Target: NAD(P)-binding domain-containing protein from *Rhizopus oryzae*, possibly one domain of it: MTNNERVFIVGGTGNVGSRVVRNLIAKNIPVTLYARSPEKVNALFSGNELVKTLQGDYDDLSPLKEGLKGHKRLFLLINDHTKFSQLKEIIATYAYEAGVKQIVDISSIGVSFPWRSNMNGNMHRLAEEAILNIPNRGYVVALRPVQQILMYLKDGSLLMISVMWLLLF
Binder: the starting nanobody: DVQLQASGGGSVQAGGSLRLSCVASQNIANFDLVGWYRQVPGSQRERVALIISKRIQYAGSVEGRFTISRDNAKNSIYLQMNNLKPEDSAVYYCRAYYKKFYWGQGTQVTVSS

A model of the two together, with the target as the first chain:
């Protein structure tokens, strides 16, 4: 089975990531989730046959490096603030080497604000720059969800729908 | 835990060369990232050169003058620094990622004009 249409997902069991996965499987798009707990994945997605778990963590990236082979798209969401931008850079590098053509990187609207005006924005800006500077990289699409506007609008689902539409490019 | 020991710093005149070495306490063949950063007082550490898998990245200010390499048999990472400039003066730190990030102790590089 070719993984040409299958999307590789890092961060698919969190709040944002699980909504991304649910929207993809509702559109009959198969996904590979890199996750620590296959049991948690099965519970979150009712054992949906479109969801394949690749068990792993960030301490040993060997399963991720091997599992990326055959995928053309990567959805990348990492919330680990202690190693955030460098870990995204390592994973993106492995993805491009494995033949991934497009990375959808979940960032923050704070990147668009003046430099150093927002701590979360600074961290995501460093991560975006790290991926953009990978030599001979493929495509990357940085999605900058507006967390402050999510609370303001009281409709996170509309923003999540917009993110999912960008993923389906 | 991995321990990284950097050495090879010193004082040189502008235009000179230095070779930095970083020896790891274990085999580096499976490290996901190895590299060099530098820091001047009052600033954050900035990247100088990285190896991630088959890709090498240099800071623009050092490209063409510095060369990073690794010798897995000696558990060592090197930085060859040619045509040194006063603005290269800094404490140089080696860094690695293997299950988590590690820093080496710094080695001082001082370049006189």
């Amino acid at each position: 089975m070719t993984n040409n249409e299958r999307v590789f997902i890092v961060g698919g069991t969190g709040n944002v990531g699980s909504r991304v996965v649910r929207n993809l499987i509702a559109k009959n798009i198969p996904v590979t989730l890199y996750a620590r707990s296959p049991e948690k994945v099965n519970a979150l997605f009712s054992g949906n046959e479109l969801v394949k778990t690749l068990q792993g963590d960030y301490d040993d990236l060997s399963p991720l490096k091997e599992g990326l082979k055959g995928h053309k798209r990567l959805f990348l969401l990492i919330n680990d603030h202690t190693k955030f931008s460098q870990l995204k850079e390592i994973i993106a590098t492995y993805a491009y080497e494995a033949g991934v053509k497009q990375i959808v990187d979940i960032s923050s609207i704070g990147v668009s604000f003046p430099w150093r005006s927002n701590m979360n924005g600074n961290m995501h800006r460093l991560a975006e720059e790290a991926i953009l500077n990978i030599p001979n990289r493929g495509y990357v699409v940085a999605l900058r969800p507006v967390q402050q506007i999510l609370m303001y609008l009281k409709d996170g689902s509309l923003l999540m729908i917009s993110v999912m539409w960008l993923l389906l490019f | 835990d991995v321990q990284l020991q950097a050495s090879g710093g010193g004082s040189v005149q502008a235009g000179g060369s230095l070779r930095l070495s970083c020896v790891a306490s274990q085999n580096i063949a499976n490290f996901d990232l190895v590299g060099w950063y530098r820091q001047v007082p009052g600033s954050q550490r900035e990247r100088v050169a990285l190896i991630i898998s088959k890709r090498i990245q240099y800071a623009g200010s050092v490209e063409g003058r510095f060369t990073i390499s690794r010798d897995n048999a000696k558990n060592s990472i090197y930085l060859q620094m040619n045509n040194l400039k006063p603005e290269d003066s800094a404490v140089y730190y080696c860094r690695a990622y293997y299950k988590k990030f590690y820093w080496g102790q710094g080695t001082q590089v001082t370049v006189s004009s």

Every structure and every change in binding reported here is computed; none has been measured.

Problem: Number the residues straight along each chain. Position 32 of the binder, in CDR1, goes from aspartate to lysine. Judge the D32K variant: does predicted binding to the target drop?

Solution: Yes, it drops, and by a large margin in the prediction. In the parent sequence, D32 packs on the target's L61 and Y94 and hydrogen-bonds to Y94. With K32 the model no longer places the binder reliably, so no new contacts can be read. The likely cost is the loss of the acidic group that Y94 bonds to. D32 stays.

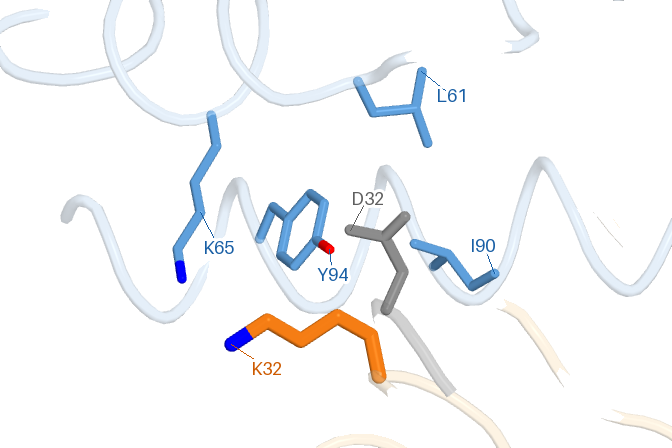
D32K in close-up, with the old side chain in gray, the new one in orange and the target's L61, K65, I90 and Y94 in blue. These views use one predicted model apiece and draw its polar contacts as dashes; the discussion ignores those that don't recur across predictions.

Problem: Now two swaps in CDR2 arrive together, R55A and Q57N. Can you please tell me, is this variant predicted to be better, worse, or the same as the parent sequence for binding the target?

Solution: Better, by the prediction. R55 makes a salt bridge with the target's E97, packs on T93 and I134, and bonds to the backbone of P135 and N136. A55 keeps only faint touches to T93, E97 and P135. N57 does what Q57 did, bonding to the backbone of N133 and packing on P135. The contacts don't explain the gain, and neither swap can claim it alone. Both are carried forward.

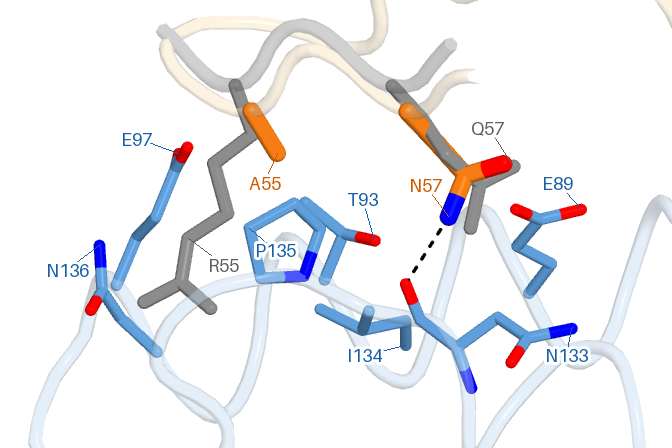
R55A and Q57N beside the target's E89, T93, E97, N133, I134, P135 and N136.

Problem: Stay in CDR2 and take I52V with N57E. Is it true that this pair would leave predicted binding to the target unaffected?

Solution: No, binding is predicted to drop, and far. I52 packs on the target's E89, I90 and T93, while N57 holds the backbone of N133 and packs on P135. The variant gives no trustworthy placement for either new residue. E57 brings a negative charge to a region that already holds the target's acidic E89 and E97, which may hurt, but the pair is never separated. I52 and N57 remain.

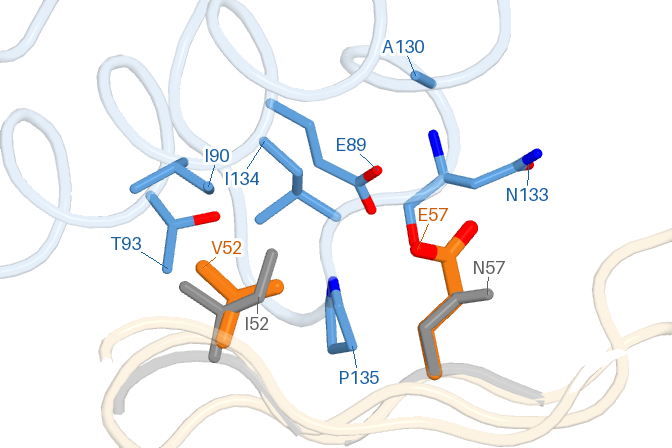
I52V and N57E, laid onto the earlier design's pose, near the target's E89, I90, T93, A130, N133, I134 and P135.

Problem: Move to CDR3, where position 95 goes from arginine to tryptophan. I'd be very thankful if you could tell me whether the R95W variant is predicted to lose or gain affinity relative to the parent sequence.

Solution: It loses affinity, heavily, in the model. R95 hydrogen-bonds to the target's Q86. W95 leaves the complex without a dependable pose. A bulky, mostly nonpolar ring is probably a poor replacement for a strongly polar side chain facing a glutamine. The parent sequence keeps R95.

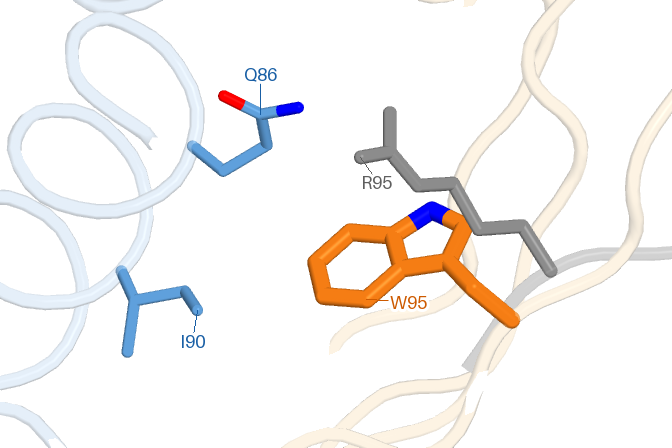
R95W in close-up, with the target's Q86 and I90.

Problem: A little further along CDR3, lysine 99 becomes tryptophan. Judge the K99W variant: does predicted binding to the target drop?

Solution: Yes, it is predicted to drop sharply. K99 packs on the target's D59, a positive side chain against a negative one. W99 carries no charge, which plausibly removes that attraction, and the modelled complex loses its clear arrangement. K99 is kept.

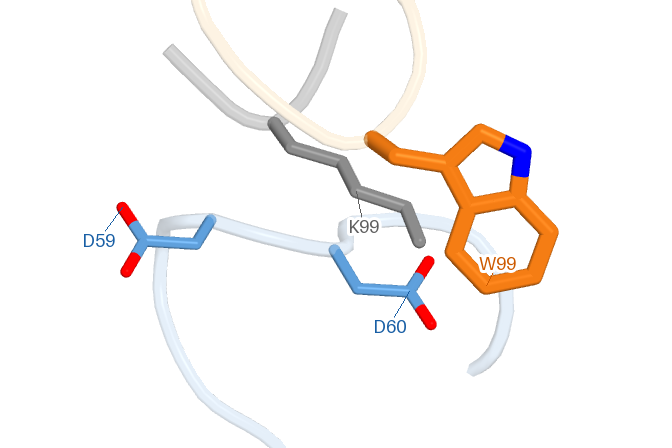
K99W in close-up, with the target's D59 and D60.

Problem: Here one swap is in CDR2 and one in CDR3: S53A and K99R. Is the variant predicted to be better, worse, or the same as the parent sequence?

Solution: Worse, and by a lot, as computed. S53 packs on the target's Y94 and hydrogen-bonds to E97; K99 packs on D59. Neither replacement can be placed with confidence. Alanine lacks the hydroxyl that serine offers E97, whereas arginine keeps lysine's charge, so S53A is the easier suspect. That is an inference, since the two are tested only together. Both swaps are dropped.

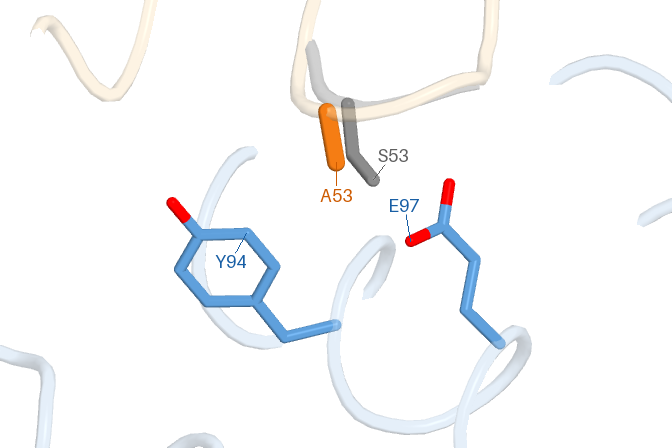
The S53A swap, with the target's Y94 and E97.

Problem: Leucine 50, in CDR2, becomes isoleucine, its isomer. Is it true that L50I would leave predicted binding unaffected?

Solution: No, binding is predicted to fall a long way. This is a puzzle: L50 only grazes the target's E89, and isoleucine is equally greasy and equal in size. With I50 the model can't settle on a pose, and the contacts don't say why. L50 stays for now.

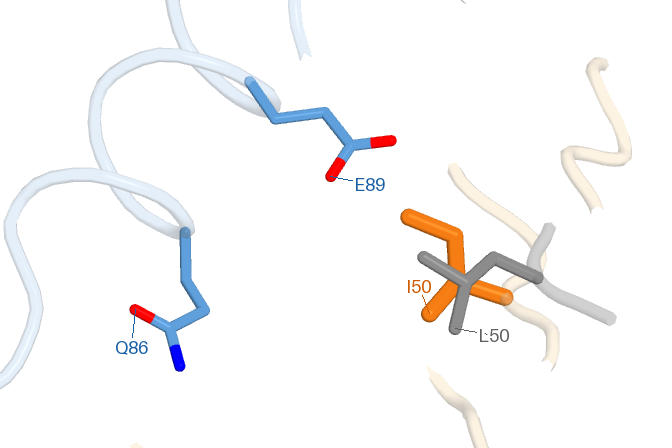
L50I in close-up, with the target's Q86 and E89.

Problem: Isoleucine 56, also in CDR2, becomes tyrosine. Please tell me whether the I56Y variant is predicted to lose or gain affinity relative to the parent sequence.

Solution: It loses affinity, again by a large predicted margin. I56 has just a light touch on the target's P135, so little direct contact is at stake. Y56 nevertheless leaves the binder without a reliable position, and the contacts offer no explanation. I56 is retained.

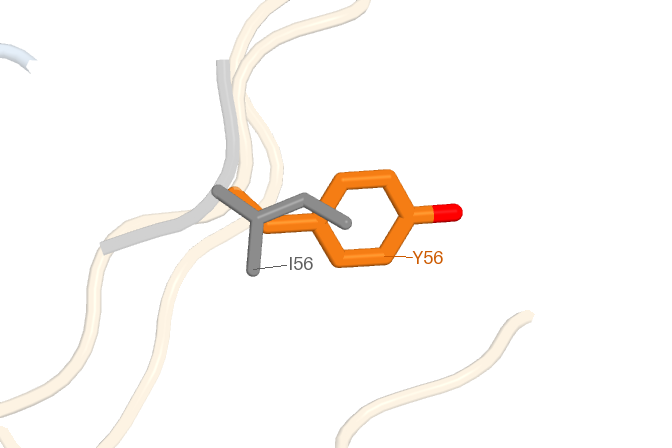
I56Y in close-up, with no target residue near enough to be drawn.

Problem: Back to CDR3, where tyrosine 97 becomes lysine. Judge the Y97K variant: does predicted binding to the target drop?

Solution: No, it climbs, according to the prediction. Y97 bonds to the backbone of the target's Y58 and packs on I90. K97 does both and adds a bond to the backbone of D59. Its positive charge probably also suits a neighborhood containing the acidic D59. K97 joins the parent sequence.

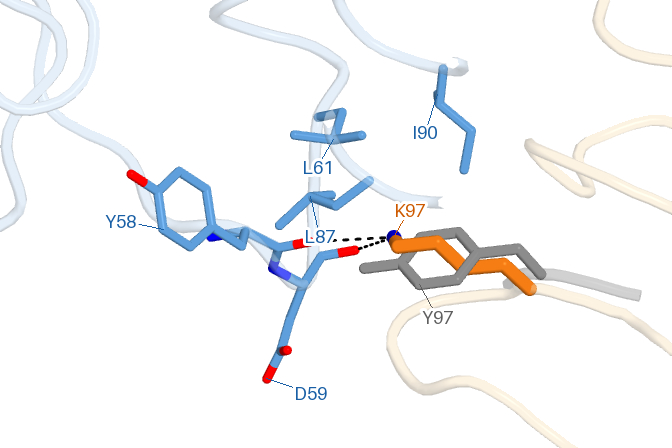
Y97K in close-up, with the target's Y58, D59, L61, L87 and I90.

Problem: Two CDR2 swaps come together, L50I and I56P. Is this variant predicted to be better, worse, or the same as the parent sequence?

Solution: Worse, with a large predicted loss. This time contacts can be read. I50 and P56 keep the same faint touches, to the target's E89 and P135. The damage shows elsewhere: S53 no longer packs on Y94, K54 loses its backbone bond to E97, and K99 leaves D59. Proline stiffens a backbone, which may disturb this loop, but L50I already fails alone, so the blame can't be divided. Neither swap is kept.

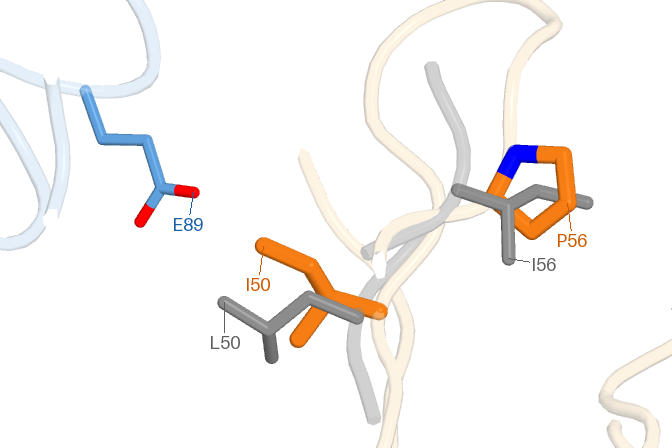
L50I and I56P in close-up, with the target's E89.

Problem: Next, D32Q in CDR1 is paired with I52W in CDR2. Is it true that predicted binding would be unaffected?

Solution: No, binding is expected to drop steeply. D32 now packs on the target's I90 and Y94 and bonds to Y94; I52 packs on E89, I90 and T93. The variant has no confident arrangement. Glutamine is polar but lacks aspartate's charge, and tryptophan is much bulkier than isoleucine. Either could be responsible. D32 and I52 stay.

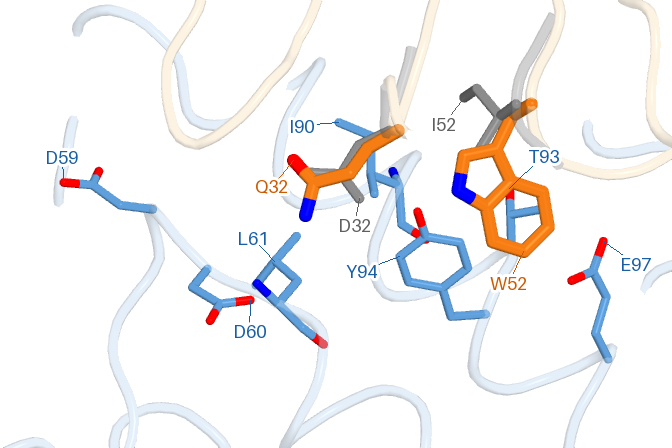
D32Q and I52W, laid onto the earlier design's pose, near the target's D59, D60, L61, I90, T93, Y94 and E97.

Problem: Position 50 returns, this time going from leucine to glutamine. Is the L50Q variant predicted to lose or gain affinity relative to the parent sequence?

Solution: It gains affinity, in the model's estimate. Where L50 merely brushes the target's E89, Q50 hydrogen-bonds to it, and nearby K54 now packs on E97. A polar side chain plausibly suits a charged neighbor better than a greasy one does. Q50 is carried forward.

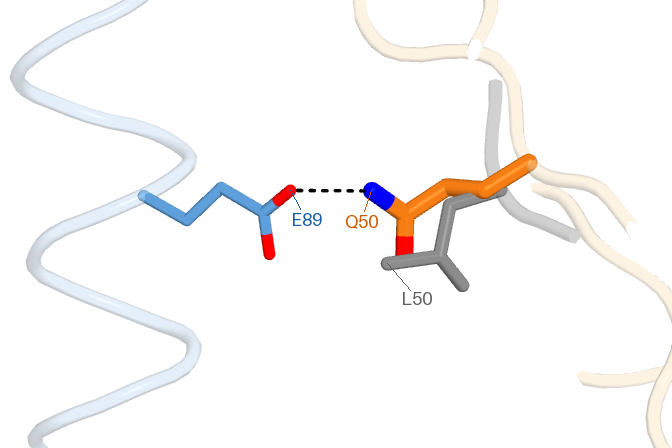
L50Q in close-up, with the target's E89.

Problem: Two CDR3 swaps, R95S and K99R, are made at once. Judge the variant: does predicted binding to the target drop?

Solution: Yes, it is predicted to drop far. R95 bonds to the target's Q86 and K99 packs on D59; afterward neither site can be modelled confidently. Serine is much shorter than arginine and may not reach Q86, but K99R could share the blame. Both swaps are discarded.

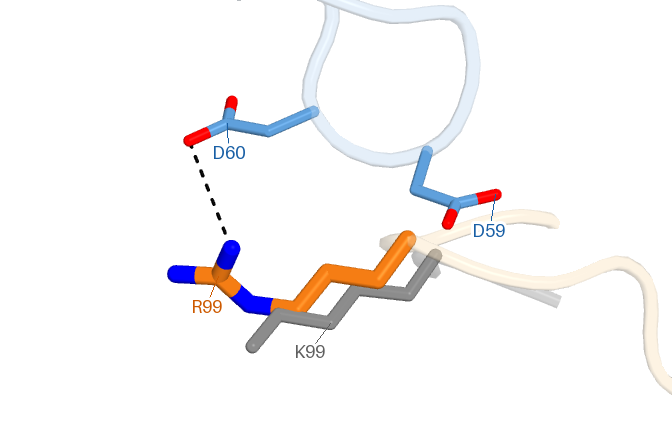
The K99R swap, with the target's D59 and D60.

Problem: N57Q in CDR2, which restores the starting residue, comes with R95H in CDR3. Is this variant predicted to be better, worse, or the same as the parent sequence?

Solution: Better, as predicted. N57 bonds to the backbone of the target's N133; Q57 gives that up, bonds to E89 and packs on P135. H95 keeps the hydrogen bond to Q86. K54 loses its packing on E97. Glutamine's extra length may help it reach E89, though the credit can't be split between the swaps. Both are carried forward.

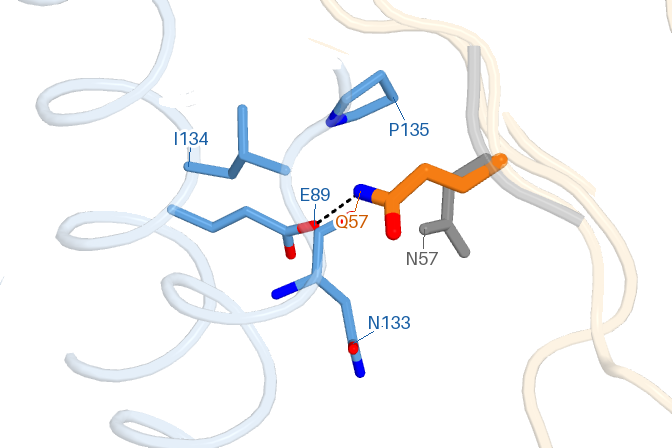
The N57Q swap, with the target's E89, N133, I134 and P135.

Problem: D32T in CDR1 is joined by K97R in CDR3. Is it true that the pair would leave predicted binding unaffected?

Solution: No, binding is predicted to drop by a wide margin. D32 packs on the target's I90 and Y94 and bonds to Y94; K97 bonds to the backbone of Y58 and D59 and packs on I90. The variant yields no secure pose. Threonine lacks aspartate's charge, while arginine keeps lysine's, so D32T looks the likelier cause, without proof. Neither swap is kept.

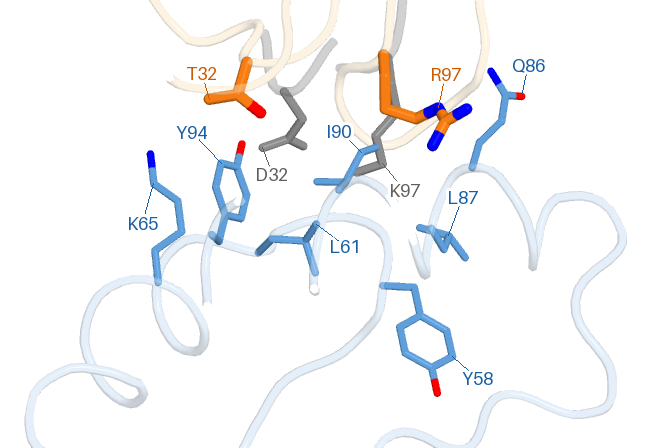
D32T and K97R, laid onto the earlier design's pose, near the target's Y58, L61, K65, Q86, L87, I90 and Y94.

The overall best is therefore the parent sequence carrying L50Q, R55A, R95H and Y97K, with Q57 as at the start. It is predicted to bind far better than the starting nanobody: DVQLQASGGGSVQAGGSLRLSCVASQNIANFDLVGWYRQVPGSQRERVAQIISKAIQYAGSVEGRFTISRDNAKNSIYLQMNNLKPEDSAVYYCHAKYKKFYWGQGTQVTVSS

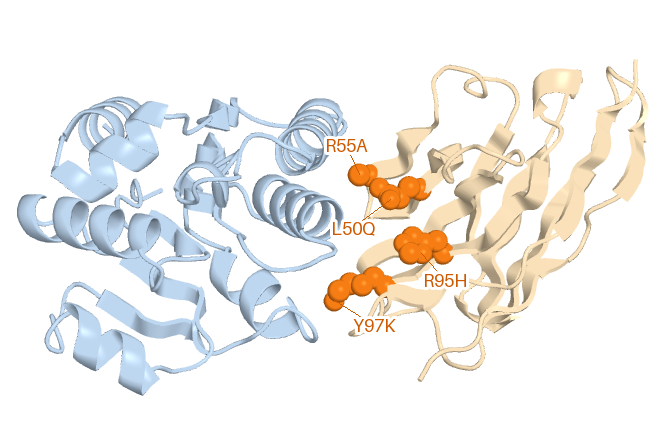
The whole final complex, target in pale blue and binder in pale orange, with side chains that differ from the start shown as orange spheres.

So what does this target want from a binder? The predictions favor an acid at position 32, facing Y94: lysine fails alone, and glutamine and threonine fail in pairs. They favor isoleucine at 52, against I90 and T93, though valine and tryptophan are tried only alongside other swaps. L33 and F101 also pack on I90, and R47 pairs with E89; none of these three is tested.

Near the target's acidic E89, glutamine suits position 50, and a neutral amide seems to suit 57, where glutamate fails in company. Serine at 53 is best left alone, with similar doubt. At 55, small alanine is tolerated despite the lost salt bridge. At 56, keep isoleucine: tyrosine fails alone, and proline in a pair.

In CDR3, position 95 wants a polar partner for Q86, arginine or histidine, and not tryptophan. Lysine is favored at 97 and 99, close to D59. Tryptophan at 99 is to be avoided, while arginine at either place remains unproven, since it fails only in company.